# Mutating a minibinder against a MIP18 family-like protein

The target is a MIP18 family-like domain-containing protein from Candidatus Magasanikbacteria.

Target sequence: MKAMAKEQILDRLKNVMDPEVACDIVTMGLVREVNIRDDGSVHIVYTLTSPMCPLGPQIEQDIRSELLSLGIDRVEIELTFDPPWREPEGLRAMMGLSI

Starting binder sequence: SPFYEENPAAYAEARALMRELTRLLRRFQRLRLAGASAEEVERILREFRRTRDFLREHHPAYYESRKLFIQIIAELMEEYIEELNQ

The two are predicted to dock like this:
């Protein structure tokens, strides 16, 4: 089922880290879309916390490597800043937020 | 990104400073779990601010690219200190 496979992909993407913050790209709210096409290819839309962030190429390579480990070798990755990144709900709690 | 291609040594230093800021967050988390005093957390925050200010002064483009996370970390510590002092 495509819904189950989408959740598998999202869980796998939790292995993709921002190497400077030690937090995965799913928890950071960087993953915008996961689209599984009828031919089995996968389309990922992601963002960065700033257009000036230099980590895009590394993050894209890590996404491809994780999906390849799931047997998915046809992956289209799209970077967007529209809308700009916003702090996701729960990020501060995960980062050790005090109230 | 042209930032890291133009000056790899400066980029490596900036990344190391950012990792130090994240290490200070982890120290804060441990201190909070242990029930540490406001004074103990204030020492972490001073060290964080010193490192952040160095990063901002010497690596301003890199700082701007990570500023939102850096601000969140500082706010977490500041809010906890404020809570303990109430």
């Amino acid at each position: 089922m495509k819904a189950m496979a989408k959740e598998q992909i999202l869980d796998r993407l939790k292995n993709v880290m921002d190497p400077e913050v030690a937090c995965d790209i799913v928890t950071m709210g960087l993953v915008r879309e996961v689209n599984i096409r009828d031919d089995g290819s996968v389309h990922i839309v992601y963002t960065l916390t700033s257009p000036m962030c230099p980590l895009g190429p590394q993050i894209e390579q890590d996404i491809r490597s994780e999906l390849l480990s799931l047997g998915i070798d046809r992956v289209e990755i799209e970077l967007t800043f529209d809308p700009p990144w916003r702090e996701p709900e729960g990020l501060r709690a995960m980062m050790g937020l005090s109230i | 990104s042209p930032f890291y291609e133009e000056n790899p040594a400066a980029y490596a230093e900036a990344r190391a400073l950012m990792r130090e800021l994240t290490r200070l967050l982890r120290r804060f988390q441990r201190l909070r779990l242990a029930g540490a005093s406001a004074e103990e957390v204030e020492r972490i925050l001073r060290e964080f601010r010193r490192t952040r200010d160095f990063l901002r002064e010497h690596h301003p483009a890199y700082y701007e690219s990570r500023k939102l996370f850096i601000q969140i970390i500082a706010e977490l510590m500041e809010e906890y200190i404020e809570e303990l002092n109430q």

All structures and binding effects here are computed rather than measured, so they may be mistaken.

## 1. Y4W/Q29R/F69L

Were the binder to take on Y4W/Q29R/F69L, the predicted result would be improved binding. In the binder's opening loop, Tyr4 only grazes target Pro54, whereas the broader tryptophan covers Cys53 as well. On helix 1, Arg29 keeps glutamine's hydrogen bond to the backbone of target Met95 and adds packing. On helix 3, Leu69 retains target Val21, Met28 and Thr49 but gives up Trp85 and Met95. No single mutation can take the credit, and this variant becomes the template for what follows.

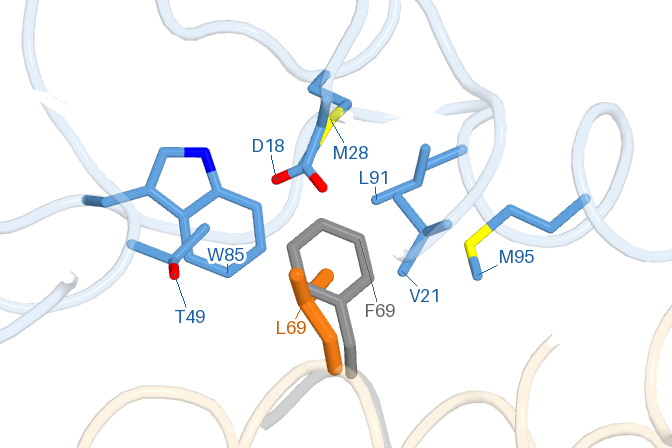
F69L, with the old side chain gray, the new one orange, and target residues including Val21, Met28, Thr49 and Trp85 blue. Each close-up shows one of several predicted models, with close polar atoms joined by dashes; the text counts only contacts that most of the models share.

## 2. E75D

For E75D, the prediction is binding essentially unchanged from the template. Glu75 on binder helix 3 forms a salt bridge with target Arg92, and aspartate preserves it despite being a methylene shorter. The long arginine can presumably accommodate either acid. The template keeps Glu75.

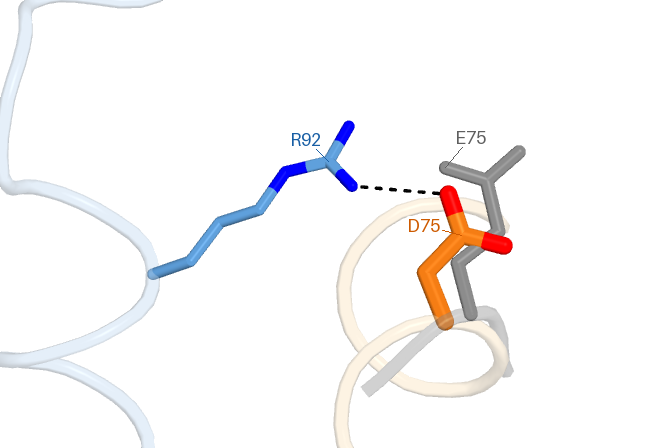
E75D beside target Arg92.

## 3. R32L/I72R/E75A

The predicted outcome of R32L/I72R/E75A is a large loss of affinity. In the template, Arg32 merely brushes target Gly96, Ile72 rests against target Glu87, Arg92 and Met95, and Glu75 pairs with that same arginine. The variant cannot be placed reliably on the target. Adding a positive charge beside target Arg92 while removing its acidic partner may contribute, but the mutations are not separated. None is kept.

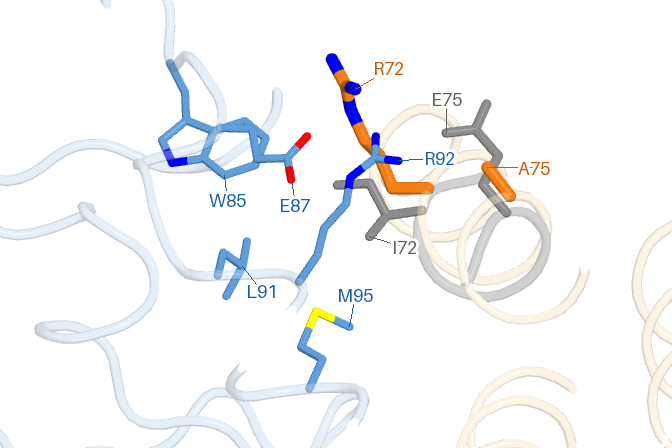
I72R/E75A laid onto the template's pose, near target Trp85, Glu87, Arg92 and Met95.

## 4. Y62A/I72P/E75V

Y62A/I72P/E75V, when placed in the template, shifts predicted binding sharply for the worse. All three sit on binder helix 3, removing the side chains that hydrogen-bond to target Glu20, pack beside target Glu87 and pair with target Arg92. Proline also lacks the amide hydrogen a helix needs, so it may distort the backbone. No dependable complex emerges, and the template stands.

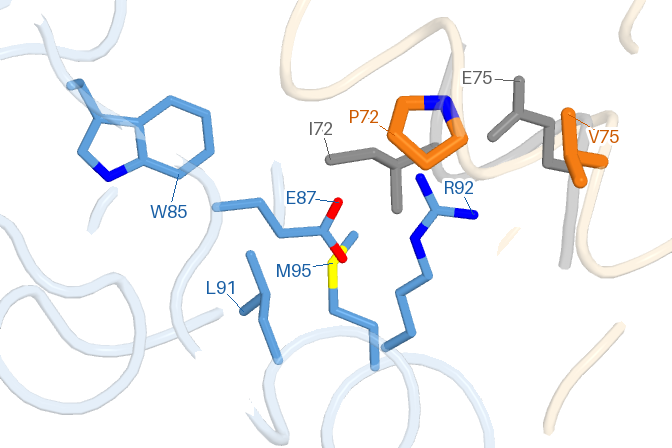
I72P/E75V superimposed on the template's pose, with target Glu87, Leu91, Arg92 and Met95.

## 5. R32Q/L68I/L69F

R32Q/L68I/L69F is predicted to be binding-neutral. Binder Gln32 loses a marginal contact with target Gly96, Ile68 keeps target Trp85 and adds Thr49, and the restored Phe69 reaches target Met95 again. Nearby contacts are both gained and lost. Positions 68 and 69 seem to tolerate some variation in hydrophobic shape, at least in this combination. The template is unchanged.

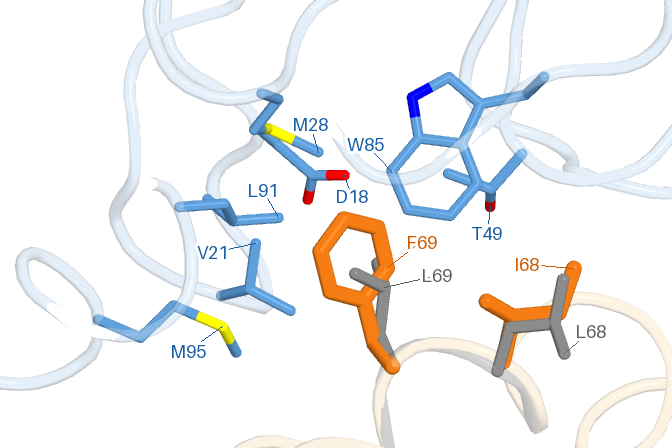
L68I/L69F among target Val21, Met28, Thr49, Trp85 and Met95.

## 6. F3L/R29A/R66H

With F3L/R29A/R66H, computed affinity goes down. Binder Leu3 keeps target Met52 but loses Pro54, and Ala29 cannot make arginine's hydrogen bond to the target backbone. On helix 3, His66 exchanges salt bridges with target Asp18 and Glu20 for a hydrogen bond to target Ser50 and packing on Ser50 and Met52. The whole binder also shifts, making the loss hard to assign. The variant is dropped.

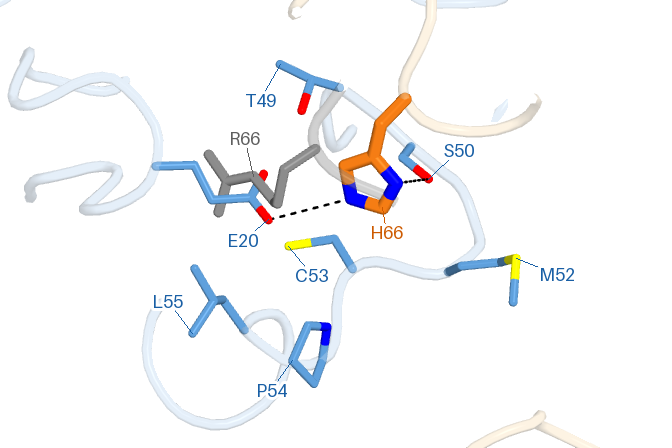
R66H near target Glu20, Ser50, Met52 and Cys53.

## 7. Y62F

Were the binder to adopt Y62F, we would expect no real change in binding. Removing the hydroxyl of binder Tyr62 removes its hydrogen bond to target Glu20, leaving the ring just skimming target Glu20 and Pro54. That bond apparently contributes little, perhaps because water serves the carboxylate equally well. Tyr62 stays.

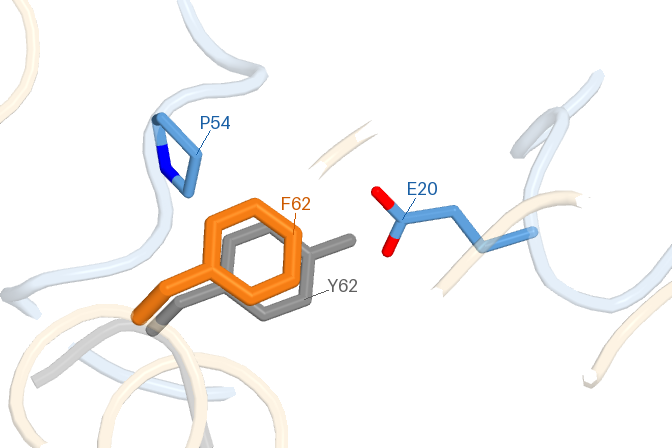
Y62F alongside target Glu20 and Pro54.

## 8. F3K/L69Y/I73L

For F3K/L69Y/I73L, the prediction is binding much weaker than the template's, with no trustworthy placement. In the template, Phe3 lies against target Met52 and Pro54, Leu69 against target Val21, Met28 and Thr49, and Ile73 against target Met95. These surfaces are largely nonpolar, so burying a charge or hydroxyl there could be costly, though any of the mutations might be responsible. All are discarded.

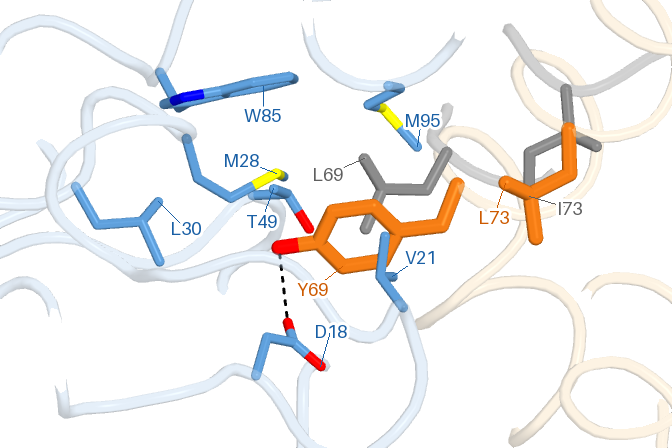
L69Y/I73L with target Val21, Met28, Thr49 and Met95.

## 9. L68Q

The predicted outcome of L68Q is about the same affinity. On binder helix 3, glutamine still leans on target Trp85, as leucine does, and adds a hydrogen bond to the backbone of target Thr49. The new bond may only repay the cost of stripping water from the amide. The template retains Leu68.

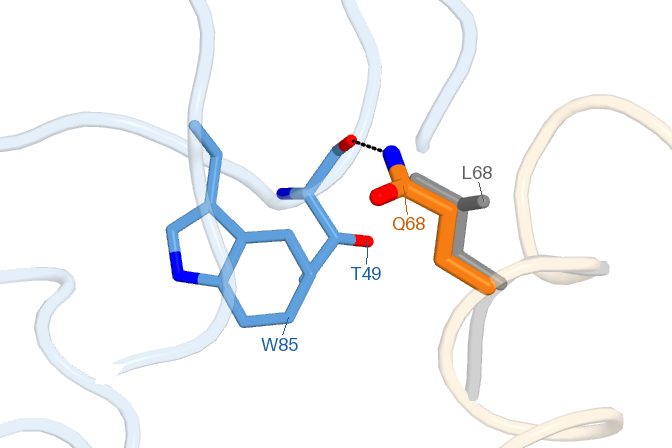
L68Q next to target Thr49 and Trp85.

## 10. R66K

R66K, introduced into the template, shifts modelled binding unfavorably. Binder Arg66 bridges target Asp18 and Glu20 while touching Cys53, but lysine holds only Glu20. A plausible reading is that it surrenders part of arginine's network without finding new partners of its own. Additional helix 1 contacts with target Ser98 and Ile99 do not compensate, and the mutation is not kept.

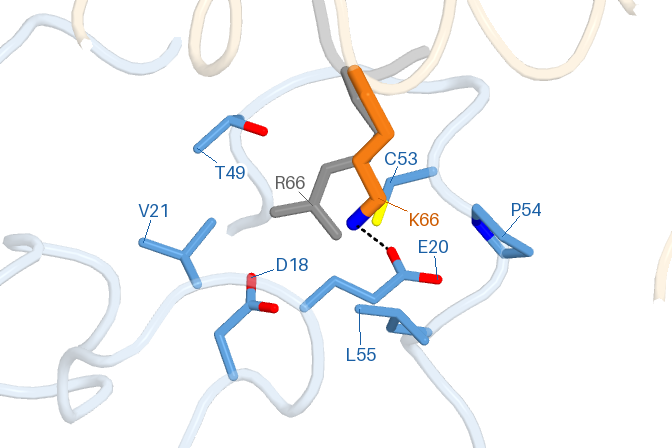
R66K near target Asp18, Glu20 and Cys53.

## 11. M18E

M18E is neutral for predicted binding. Met18 on binder helix 1 packs against target Glu20, and glutamate does too, bringing like charges together. Binder Tyr62 loses its hydrogen bond to that target residue, while binder Arg66 loses its salt bridge there and its contact with target Cys53. The contacts do not explain why this goes unpenalized. The template keeps Met18.

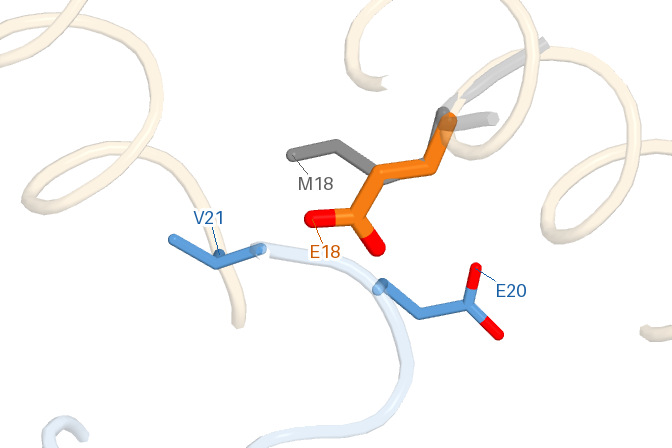
M18E beside target Glu20 and Val21.

## 12. M18L/R29M/I72T

With M18L/R29M/I72T, computed affinity falls steeply, and the bound arrangement becomes uncertain. Leucine alters the side chain facing target Glu20, methionine cannot reproduce binder Arg29's hydrogen bond to the backbone of target Met95, and threonine shrinks the side chain against target Glu87, Arg92 and Met95. This variant alone cannot distinguish those effects. The template stands.

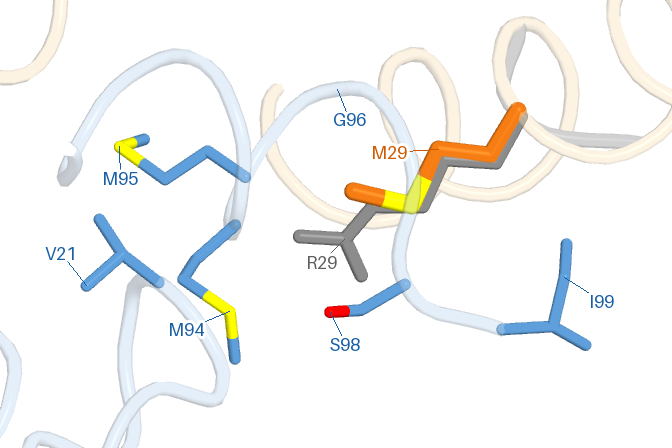
R29M laid onto the template's pose, near target Val21, Met95, Gly96 and Ser98.

## 13. E64V

Were the binder to carry E64V, the expected result would be much the same binding. Position 64 on helix 3 hardly reaches target Ser50 as either glutamate or valine. It is probably too peripheral for the change from acid to hydrocarbon to matter, and Glu64 remains in the template.

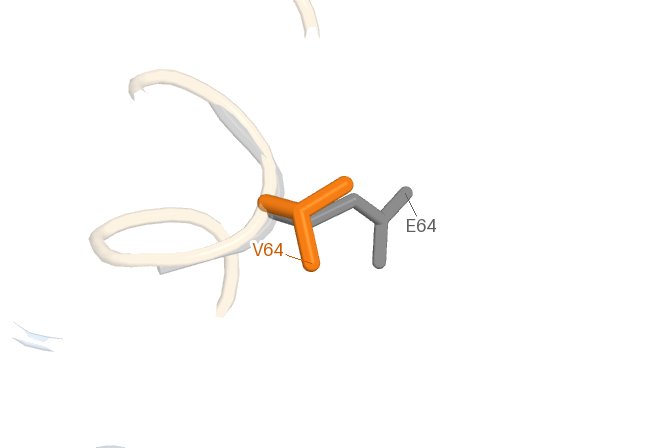
E64V, with no target residue close enough to be drawn.

## 14. I72T

For I72T alone, the prediction is greatly weakened binding, again without a reliable complex. Threonine is branched like isoleucine but smaller and polar, so it probably fits poorly against target Met95 and the aliphatic stems of target Glu87 and Arg92. This mutation would suffice to explain variant 12, and losing binder Ile72 may also underlie variants 3 and 4. Isoleucine stays.

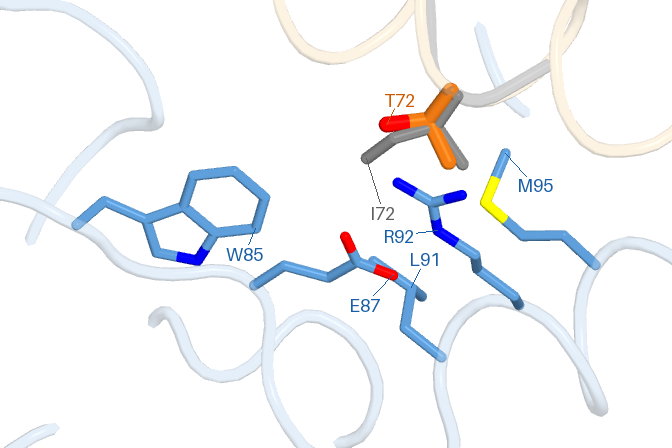
I72T superimposed on the template's pose, among target Trp85, Glu87, Leu91, Arg92 and Met95.

## 15. R66Q

The predicted outcome of R66Q is a gain of affinity. Binder Gln66 abandons the salt bridges with target Asp18 and Glu20, instead hydrogen-bonding to target Thr49 and packing against Ser50. Elsewhere, binder Tyr11 bonds to the backbone of target Met52, binder Arg15 meets target Pro54, and binder Leu25 meets target Met95. Binder Met18 and Tyr62 release target Glu20, and binder Phe3 leaves target Pro54.

Where lysine keeps a diminished version of the old arrangement, the neutral amide appears to permit a different, more favorable one. This variant becomes the template.

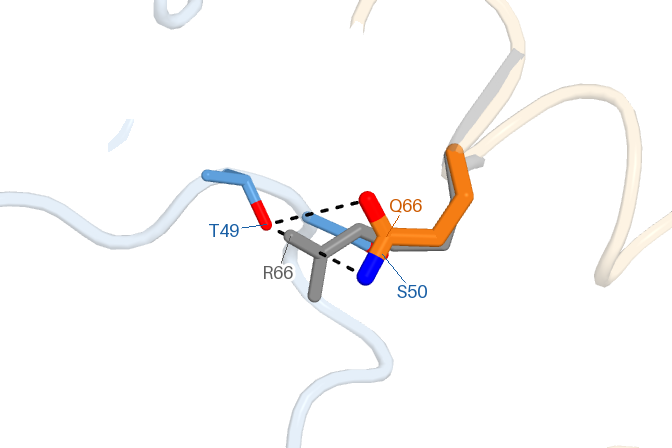
R66Q with target Thr49 and Ser50, the old binder laid onto the new pose.

## 16. R26N/R29K/Y62K

R26N/R29K/Y62K, placed in this template, shifts predicted binding strongly downward. Beforehand, binder Arg26 hydrogen-bonds to the target backbone at Glu20, binder Arg29 does so at Val21 and Met95, and binder Tyr62 now rests on target Met52. The replacements may lack arginine's reach and spread of donors, as well as tyrosine's flat packing surface. With no credible complex, their separate roles are unresolved. None is carried forward.

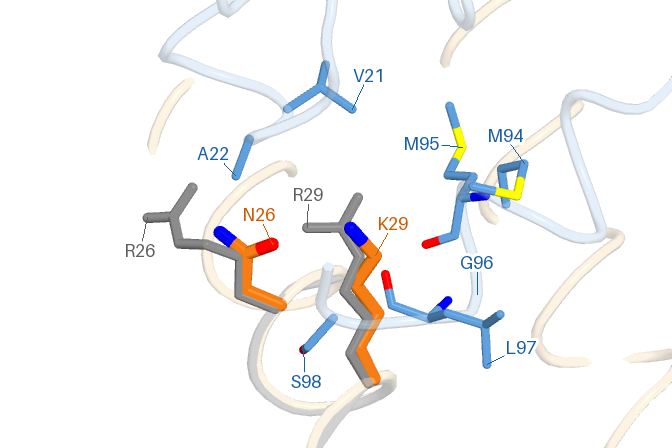
R26N/R29K laid onto the template's pose, near target Val21, Ala22, Met95 and Gly96.

## 17. M18F

M18F is a predicted gain for binding. In the current template, Met18 has no persistent contact with the target, whereas phenylalanine packs against target Glu20. The rigid ring probably fills space that flexible methionine leaves open. Binder Arg29 and Gln66 also gain packing on target Met95 and Thr49, respectively. Phe18 joins the template.

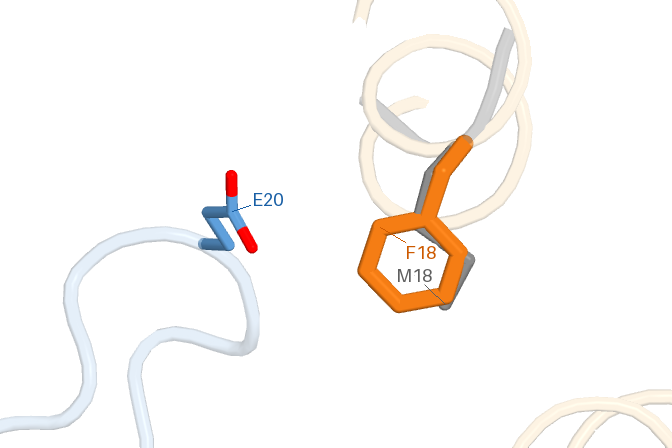
M18F beside target Glu20.

## 18. L33A

With L33A, computed affinity stays about level. Leu33 on binder helix 1 contacts Ile99, the last residue of the target sequence, while alanine only brushes target Ser98. Chain ends are often mobile, which may be why this packing is worth so little. The template keeps Leu33.

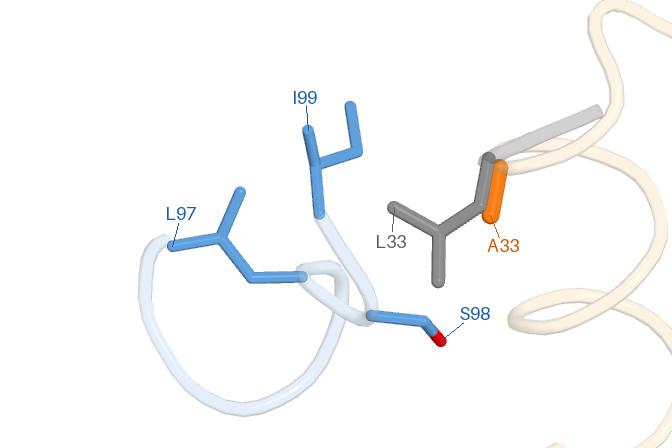
L33A near target Leu97, Ser98 and Ile99.

## 19. L25A/R29Q/E75D

Were the binder to take on L25A/R29Q/E75D, the predicted result would be a large loss of binding. Binder Ala25 no longer reaches target Met95, and Gln29 loses arginine's hydrogen bonds to the target backbone at Val21 and Met95. Binder Asp75 maintains the salt bridge to target Arg92 and is neutral in variant 2, so suspicion falls on the two helix 1 mutations, singly or together. The variant is dropped.

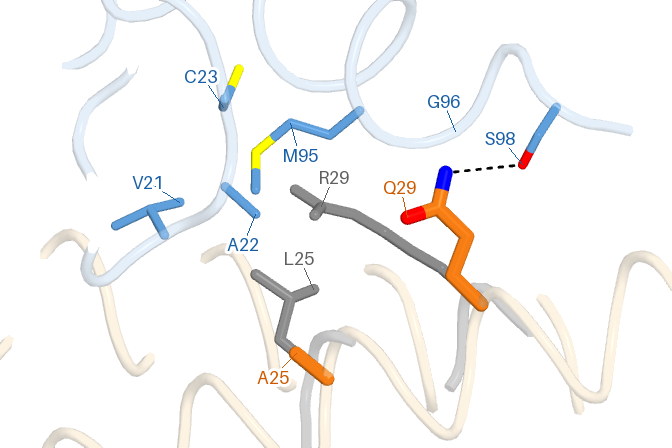
L25A/R29Q with target Val21, Met95, Gly96 and Ser98.

## The final design and what the target favors

The best design is variant 17, which carries Y4W/M18F/Q29R/R66Q/F69L. It is predicted to bind far better than the starting binder, with a confidently modelled interface.

Final binder sequence: SPFWEENPAAYAEARALFRELTRLLRRFRRLRLAGASAEEVERILREFRRTRDFLREHHPAYYESQKLLIQIIAELMEEYIEELNQ

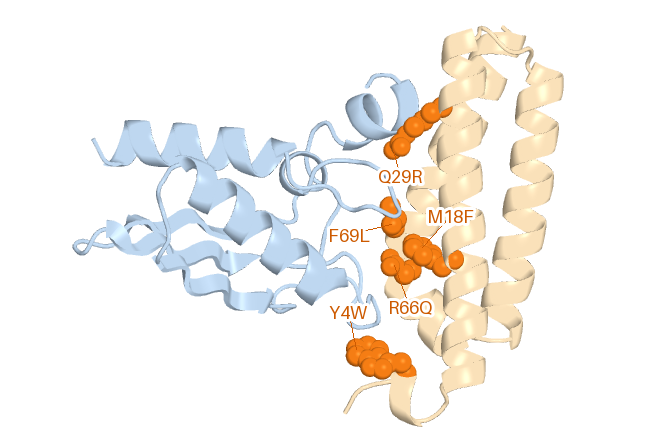
The final complex, with the target pale blue, the binder pale orange, and side chains that differ from the start as orange spheres.

The predictions favor a hydrophobic face on binder helix 3, with Leu68, Leu69, Ile72 and Leu76 spanning target Trp85, Arg92 and Met95. Isoleucine at 72 is the clearest requirement, since every variant replacing it fares far worse. At binder position 66, a neutral amide bonding to target Thr49 is preferred to arginine, and arginine to lysine. Either acid at 75 can pair with target Arg92.

On helix 1, they favor phenylalanine at 18 against target Glu20. Arginines at 26 and 29, donating hydrogen bonds to the target backbone, and leucine at 25 against target Met95 also look valuable, although that evidence comes from combined mutations. Binder Trp4 is never tested alone and is not among the final contacts, while positions 32, 33, 64 and 68 each accept a substitution with little predicted effect.

The changes to avoid, by these predictions, are polar, charged or helix-breaking residues at binder position 72 and lysine at 66. Less certainly, they also argue against polar groups at 3 and 69, and against trimming the helix 1 side chains that reach target Met95 and the target backbone.